The surface this nanobody covers is a patch of strands and flanking loops on a PemK/MazF family toxin from an Acidobacteriota type II toxin-antitoxin system. Every structure and binding outcome here is computed by a model, and none is measured.

Target sequence: MASNPCTPNVAPRRGEIWTAYLEPGAKQRHWVLIVSLDARNLSGHAFTVLAVPFASRIAEAPSTLVLPPGETGLPGVSCLRGHFIMTLPKSQLIERTPRSLSASRMREVSAAIRRSFDPEAP

Starting nanobody: QVQLQESGGGLVQAGGSLRLSCAASGTDFSEYSMGWYRQAPGKERELVAGITSDGTTNYADSVKSRFTISRDNAKNTVYLQMNSLKPEDTAVYYCAAQDSEDIPPLYWGQGTQVTVSS

Predicted structure:
């Protein structure tokens, strides 16, 4: 299989923040958080990740996490909404940013995602 | 459509200062969060300084106290004052604009080269 020029040299890891195209043929880059397990992220046989694109518009909800300006590598507020979770082809990841979320932030992210679909979530 | 044009880059001696400008056009700039990013050869593009639409600033640790971001909404312009420059500040500097929409793209300028000689 010939190398894909859009595929990054480094496999994504959970908690990393990447730029990506959200649709095939898109011209605009978006910031996304990698939320899939590293078993999927690092596998040469898995061609997708689970990711959550960051929103700028604040929404207060149990399924939402609001991150302060600069924390994600964006100049403004970053709002992670659990229901924005998407399957994203690895080939649509463009560049890893130097930012990743802490382990404690990733626990909050997991809780927010769970609250978007699980009526049993606390 | 948002268009961003950086200016003010150049060659400067270590310890010197430069002021970068980013002129925005195509929309009312006052609603955007604005940022300066930099990318040195072989390195990832990193946020150096950001300023929200209401004027709240944030900085990378490597530039705190040396760099100051500011905005002039009447001129649709964002500035980066860079003092006490070091050779490690050498990079292409990019202005970027973040819309306040749900899942906004980030708009970029073309970049301006800053070179700090030792």
């Amino acid at each position: 299989m010939a190398s894909n020029p859009c595929t990054p040299n480094v496999a994504p890891r959970r908690g990393e923040i990447w730029t990506a195209y959200l649709e095939p043929g898109a011209k605009q880059r978006h910031w996304v958080l990698i939320v899939s397990l590293d078993a999927r992220n690092l596998s040469g046989h898995a061609f997708t990740v689970l990711a959550v694109p960051f929103a700028s518009r604040i929404a207060e909800a149990p399924s939402t996490l609001v991150l302060p300006p600069g924390e994600t590598g964006l100049p403004g507020v970053s709002c992670l909404r659990g229901h924005f979770i998407m399957t994203l082809p690895k080939s649509q990841l463009i560049e890893r940013t130097p930012r990743s979320l802490s382990a404690s932030r990733m626990r909050e992210v997991s809780a927010a995602i769970r609250r978007s679909f699980d009526p049993e979530a606390p | 459509q948002v268009q961003l044009q950086e200016s003010g880059g150049g060659l400067v001696q270590a310890g010197g200062s430069l002021r970068l400008s980013c002129a925005a056009s195509g929309t009312d700039f006052s609603e955007y969060s604005m940022g300066w990013y930099r990318q040195a050869p072989g390195k990832e593009r990193e946020l150096v300084a950001g300023i929200t639409s209401d004027g709240t600033t944030n900085y990378a640790d490597s530039v705190k106290s040396r760099f100051t971001i500011s905005r002039d909404n009447a001129k649709n312009t964002v500035y980066l004052q860079m003092n006490s420059l070091k050779p490690e500040d050498t990079a292409v500097y990019y202005c970027a604009a973040q819309d306040s929409e749900d899942i906004p793209p980030l708009y970029w300028g073309q970049g301006t080269q800053v070179t700090v000689s030792s």

Numbering is sequential along each chain, with no antibody scheme. At the start, the binder's S33, Y37, L47, N58 and Q98 gather around the target's G73–V77 loop. CDR3 runs past target S56 and R57 and lays hydrophobic side chains against target H30, W31 and F84, while framework E44 pairs with target R96. Each mutant is compared with the parent, the best design up to that point.

The G50Y, I103V, L106F mutant shows far poorer predicted binding. In the parent, G50 of CDR2 grazes target P75, while in CDR3, I103 rests on target H30, P53 and F84, and L106 on target W31 and L74. The mutant has no reliable pose, so the effects of its swaps cannot be separated.

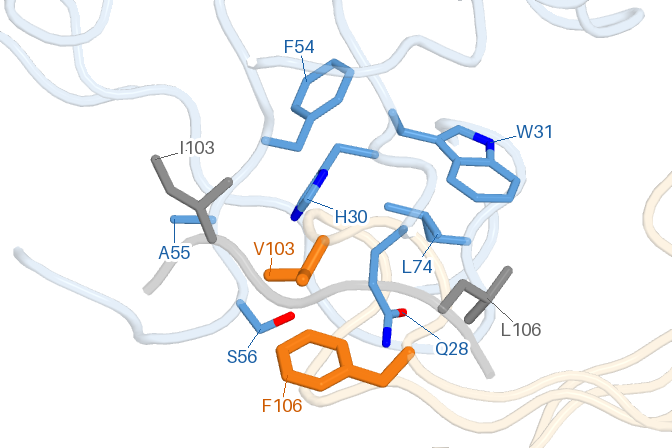
I103V and L106F are overlaid on the parent's pose near target H30, W31 and L74, with old side chains gray, new ones orange and target residues blue. In every panel, a dashed line is a polar contact in that particular model; the text counts only contacts that most of the models share.

After G35Q, I103M and P104N, the binder is expected to lose much of its affinity. G35 of CDR1 lightly touches target P75 in the parent, and P104 of CDR3 lies against target A55 and S56. The swaps add bulk at 35, remove the branch at 103 and free the backbone at 104, but without a dependable structure the cause stays open.

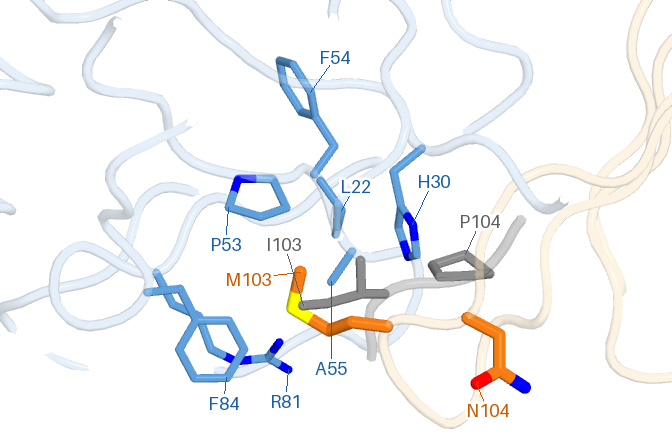
I103M and P104N are shown with target H30, P53, A55 and F84.

Were the binder to take on N58K, I103L and L106Y, the predicted result would be a large loss of binding. The parent's N58, in CDR2, meets target P69 and hydrogen-bonds to the backbone of target P75. A long, charged lysine may not reproduce that bond, though two hydrophobic CDR3 contacts also change and the model cannot place the mutant confidently.

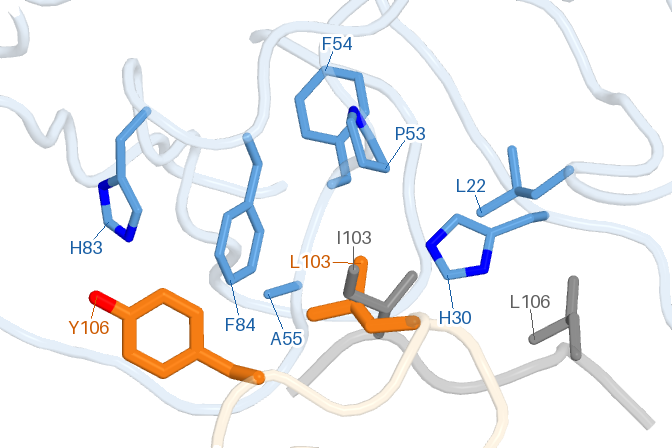
I103L and L106Y appear with target L22, H30, P53 and F84.

With G50L alone, predicted binding suffers badly. No trustworthy pose emerges, but glycine already brushes target P75 without a side chain, so leucine probably crowds the target loop.

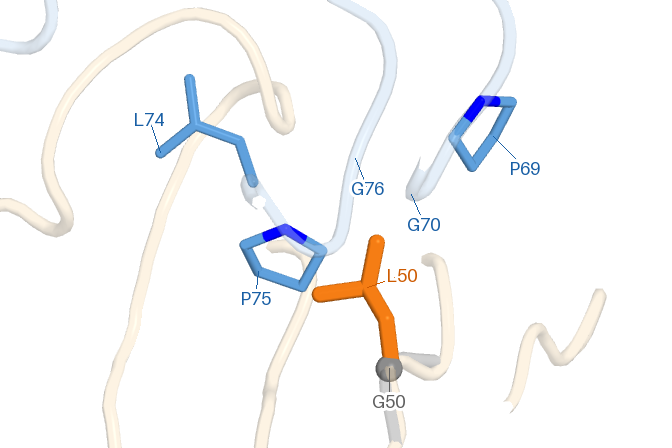
G50L is laid onto the parent's pose beside target P69, L74 and P75.

The model says G35R greatly weakens the interface. This glycine also lies next to target P75, and again no convincing complex forms. The likely problem is a lack of room for a long side chain, perhaps compounded by burying its charge.

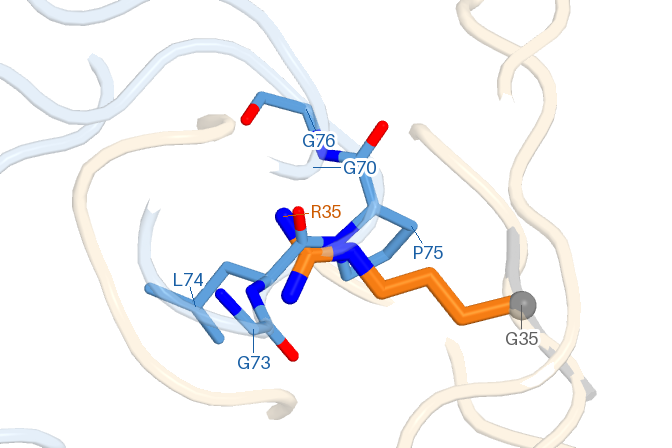
G35R is laid onto the parent's pose near target G73, L74 and P75.

The P104G mutant shows better predicted binding and becomes the parent. Proline's packing against target A55 and S56 gives way to a faint touch on target H30. Since packing is lost, the benefit may lie in the backbone: glycine allows conformations that proline forbids and has an amide hydrogen to donate.

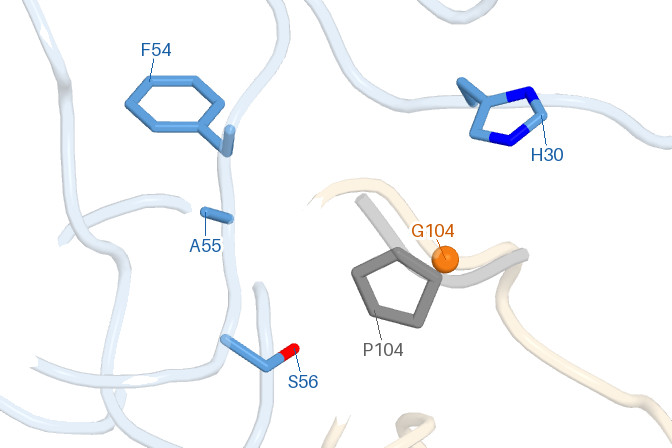
P104G is shown among target H30, F54, A55 and S56.

After P105K, the binder is expected to lose affinity relative to the parent. This CDR3 position trades packing on target Q28 for target H30. Binder G104 gains a backbone bond to target F54, while binder D102 loses one to target S56. These mixed changes do not clearly explain the decline.

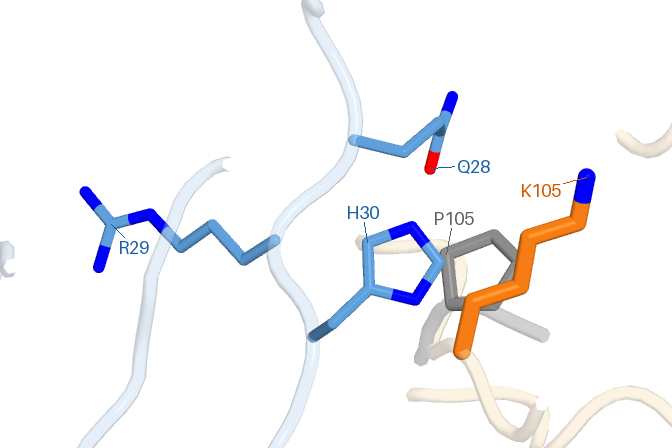
P105K appears beside target Q28, R29 and H30.

Taking on G50Y, Q98L and P105N would bring a large predicted loss of binding, with no credible pose. Leucine cannot make Q98's side-chain hydrogen bonds to target S56, G76 and V77, and asparagine replaces the proline resting on target Q28. Tyrosine at 50 is a natural suspect given G50L, but it is not tested alone.

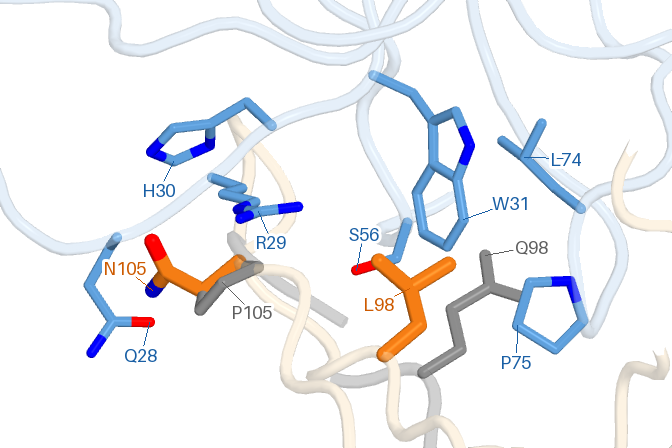
Q98L and P105N are shown with target Q28, S56, L74 and P75.

As for Q98M, D99V and L106Y, computed binding falls sharply. Two polar CDR3 residues that bond to target S56 turn hydrophobic, although D99 makes its bond through the backbone. Tyrosine adds a ring and hydroxyl where leucine meets target W31 and L74. The pose is too uncertain to show which matters.

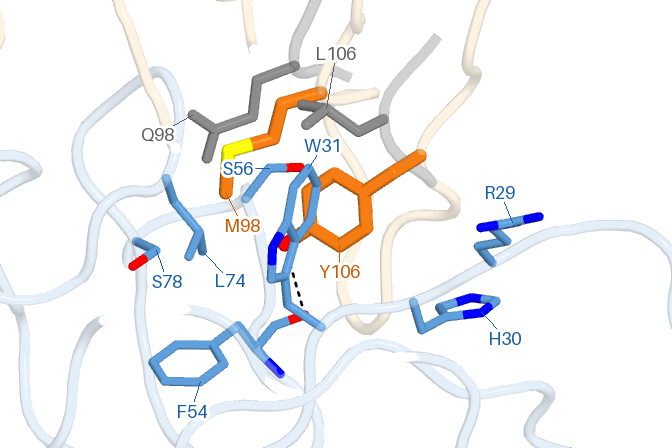
Q98M and L106Y appear with target W31, S56 and L74.

The model says Q98L, P105K and L106F together strengthen the interface, and all three carry forward. L98 gives up glutamine's hydrogen bonds and packs against target S56, L74 and P75, while K105 stays on target Q28. F106 keeps the contacts with target W31 and L74, adds packing on target R29, and bonds through its backbone to target Q28 and R29. Elsewhere, binder R45 gains a salt bridge to target E95, and binder D99 a hydrogen bond to target S56. A better hydrophobic fit around target L74 is plausible, but no single swap can take the credit.

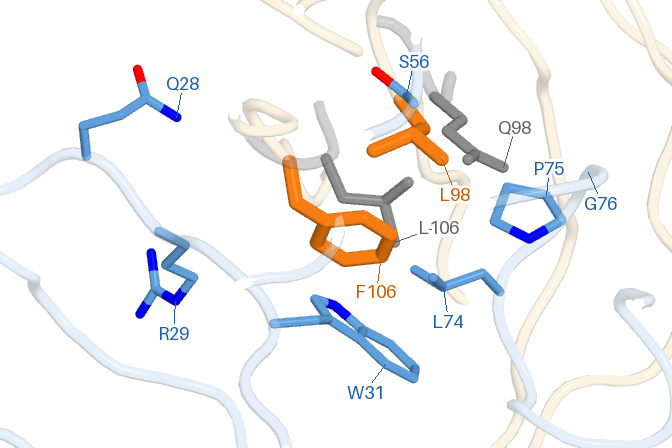
Q98L and L106F are shown among target R29, W31, S56, L74 and P75.

The L98Q, E101R, F106L mutant shows much poorer predicted binding. Q98 recovers its bonds to target G76 and V77, but L106 lacks the backbone bonds to target Q28 and R29. In CDR3, E101's backbone bonds to target S56 and R57 dwindle to a glancing contact. Arginine there may be repelled by target R57, though the two reversions confound that reading.

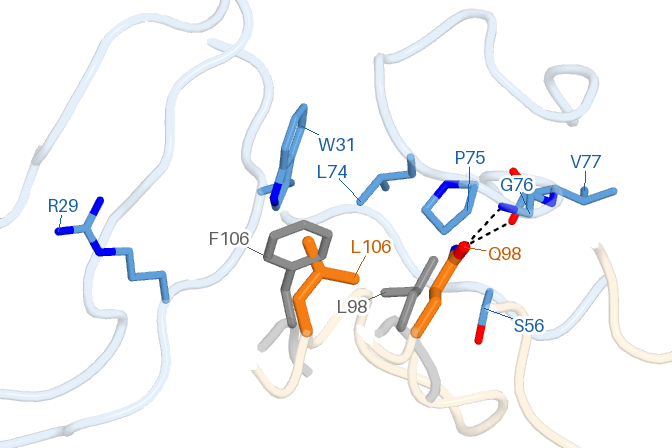
F106L and L98Q appear with target R29, W31, G76 and V77.

After D102V, the binder is expected to show a steep drop in affinity. This CDR3 aspartate forms salt bridges with target R57 and R81. Valine packs against both arginines and target F84 but cannot balance their charge, which suggests that filling the site is not enough.

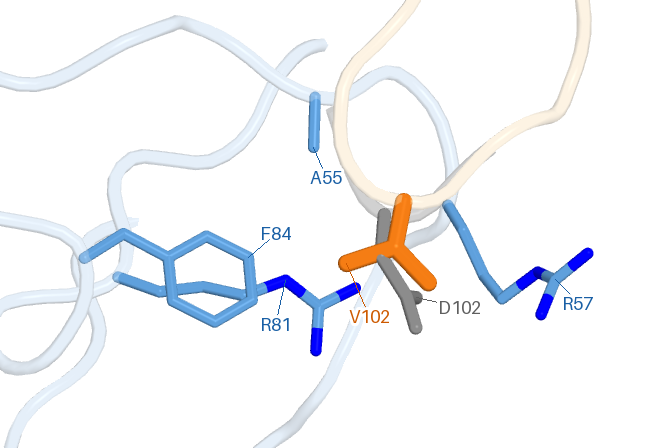
D102V is shown with target R57, R81 and F84.

Were the binder to adopt S33R, the modelled result would be a large loss of binding. Serine in CDR1 simply rests on target P75, whereas arginine adds hydrogen bonds to target S56 and V77. However, binder N58 loses its bond to target P75, binder D99 a bond to target S56, and binder L98 its packing on target L74. The long side chain appears to disturb more than it contributes.

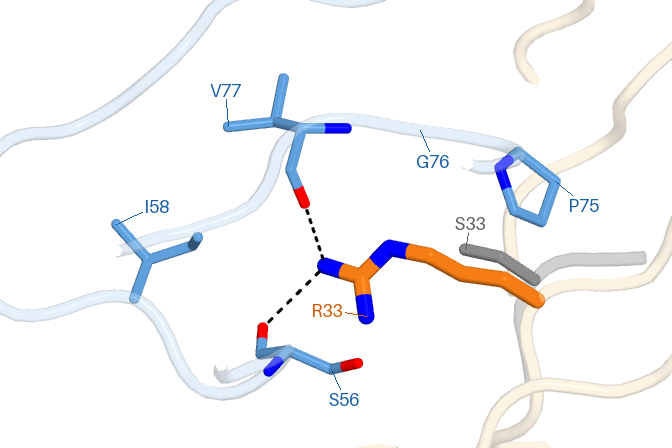
S33R appears beside target S56, P75, G76 and V77.

On the matter of I103G, predicted binding suffers heavily. Isoleucine covers target H30, P53 and F84, while glycine only skims target H30 and F54. Removing the side chain probably leaves this cluster of rings uncovered and may loosen CDR3.

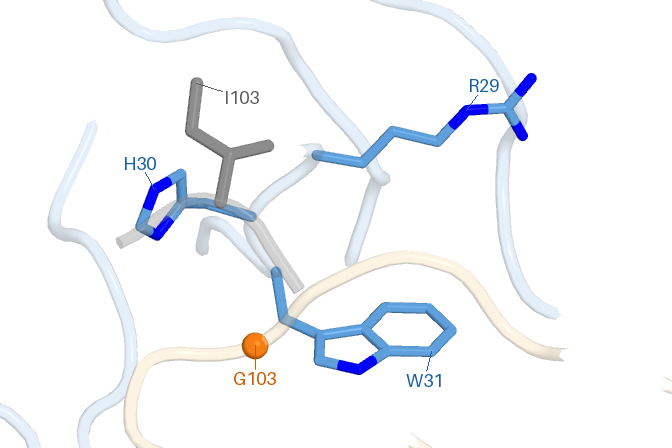
I103G is shown near target R29, H30 and W31, with the parent laid onto the mutant's pose.

The model says L98Q, I103L and G104H weaken the interface. Q98 regains its polar contacts, and L103 keeps target P53 and F84 but exchanges target H30 for L22. In the parent, G104 now bonds through its backbone to target H30 and F54. Histidine still bonds to both and adds packing on target W31 and F54, but the backbone-to-backbone pairing is gone. Any of the three could be responsible.

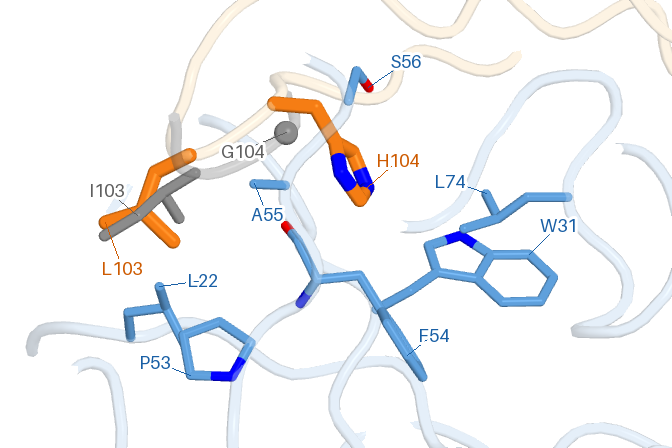
G104H and I103L appear among target L22, W31, P53 and F54.

The K105S mutant shows poorer predicted binding. Both side chains touch target Q28, so the local contact does not explain it. The cost may be indirect, since binder R45 loses its bridge to target E95, and binder D99 and E101 each lose a bond to target S56.

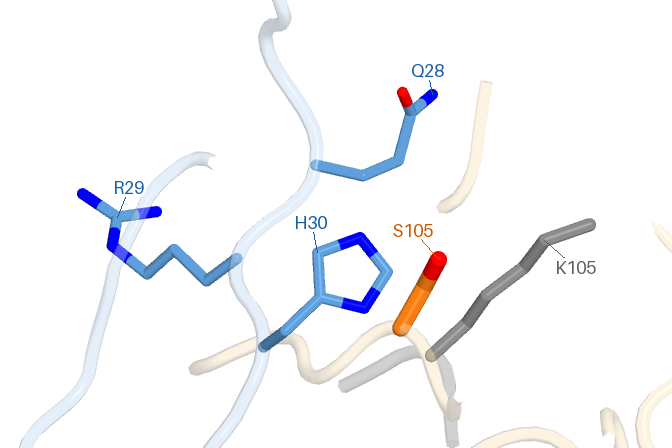
K105S is shown beside target Q28, R29 and H30.

After Y32S, the binder is expected to gain affinity, and the swap is kept. Neither residue at this CDR1 position makes steady contact with the target. Elsewhere, binder L47 regains packing on target P75, binder I51 pairs with that proline's backbone, and binder S100 bonds to target R57, while some bonds to target S56 disappear. Removing the bulky ring may let the binder's loops settle differently.

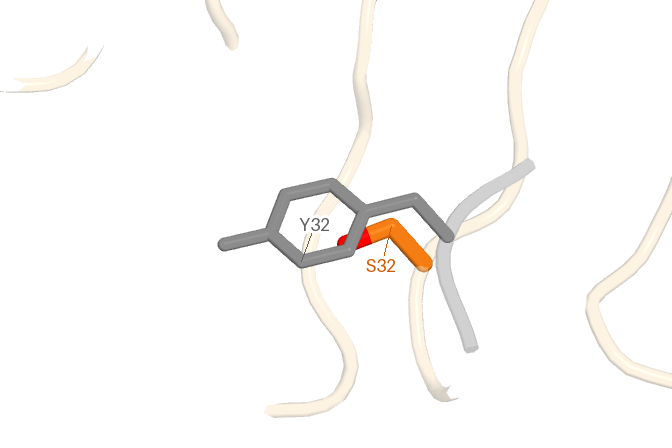
Y32S is shown with no target residue close enough to draw.

Adding G35Y, E101D and Y107L would cause a large predicted loss of binding. The swaps put a ring near target P75, shorten an acid that now only grazes target A55 through R57, and remove a CDR3 tyrosine that packs against and hydrogen-bonds to target Q28. No reliable pose results. Crowding at 35 would fit G35R, but the other swaps may contribute.

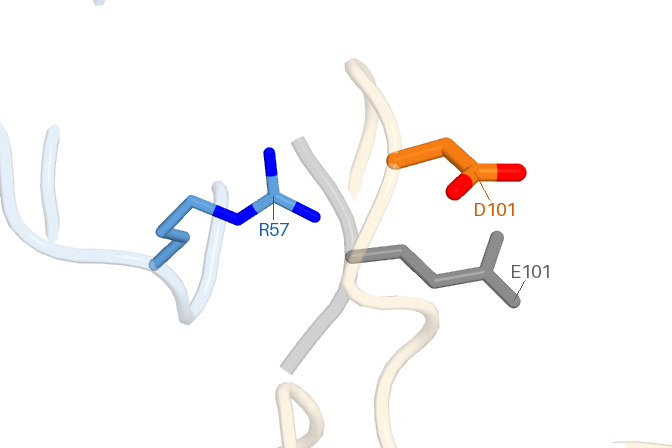
E101D appears beside target R57.

With G50R, modelled binding suffers severely, and the complex cannot be placed with confidence. Leucine and arginine differ in chemistry, yet each is harmful alone here, pointing to size as the probable problem beside target P75.

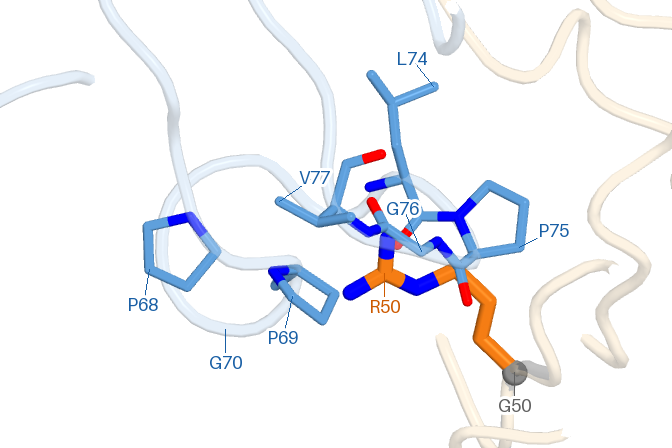
G50R is laid onto the parent's pose near target P69, L74, P75 and G76.

The best design overall carries Y32S, Q98L, P104G, P105K and L106F, and is predicted to bind far better than the starting nanobody, with a confidently modelled interface.

Final sequence: QVQLQESGGGLVQAGGSLRLSCAASGTDFSESSMGWYRQAPGKERELVAGITSDGTTNYADSVKSRFTISRDNAKNTVYLQMNSLKPEDTAVYYCAALDSEDIGKFYWGQGTQVTVSS

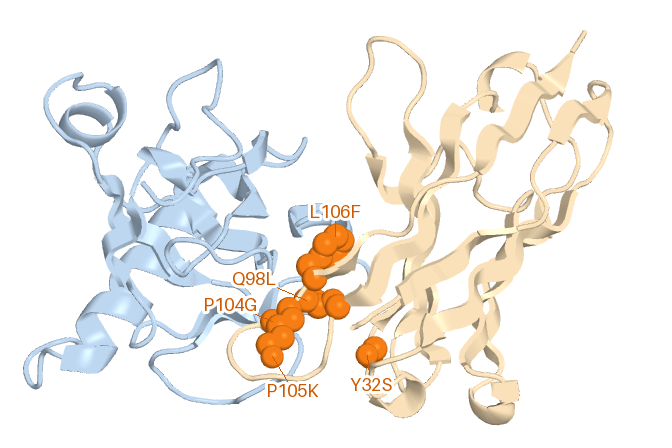
The whole final complex shows the target in pale blue and the binder in pale orange, with side chains that differ from the start as orange spheres.

The predictions favor a binder whose CDR3 supplies an acid at 102 for target R57 and R81, and a hydrophobic side chain at 103, isoleucine in the best design, for target H30, P53 and F84. They favor glycine at 104, where the backbone can pair with target F54. Binder L98, K105 and F106 are supported as a set, with the two hydrophobic residues meeting target L74. Lysine at 105 depends on context, faring worse than proline as a lone swap but better than serine within that set.

Outside CDR3, the predictions prefer serine to tyrosine at 32, and small residues facing target P75: binder S33, G35 and G50. Binder Y37, E44, L47 and N58 also contact the target, though none is tested alone. The changes to avoid are bulk at 33, 35 or 50, loss of the charge at 102, and removal of the side chain at 103.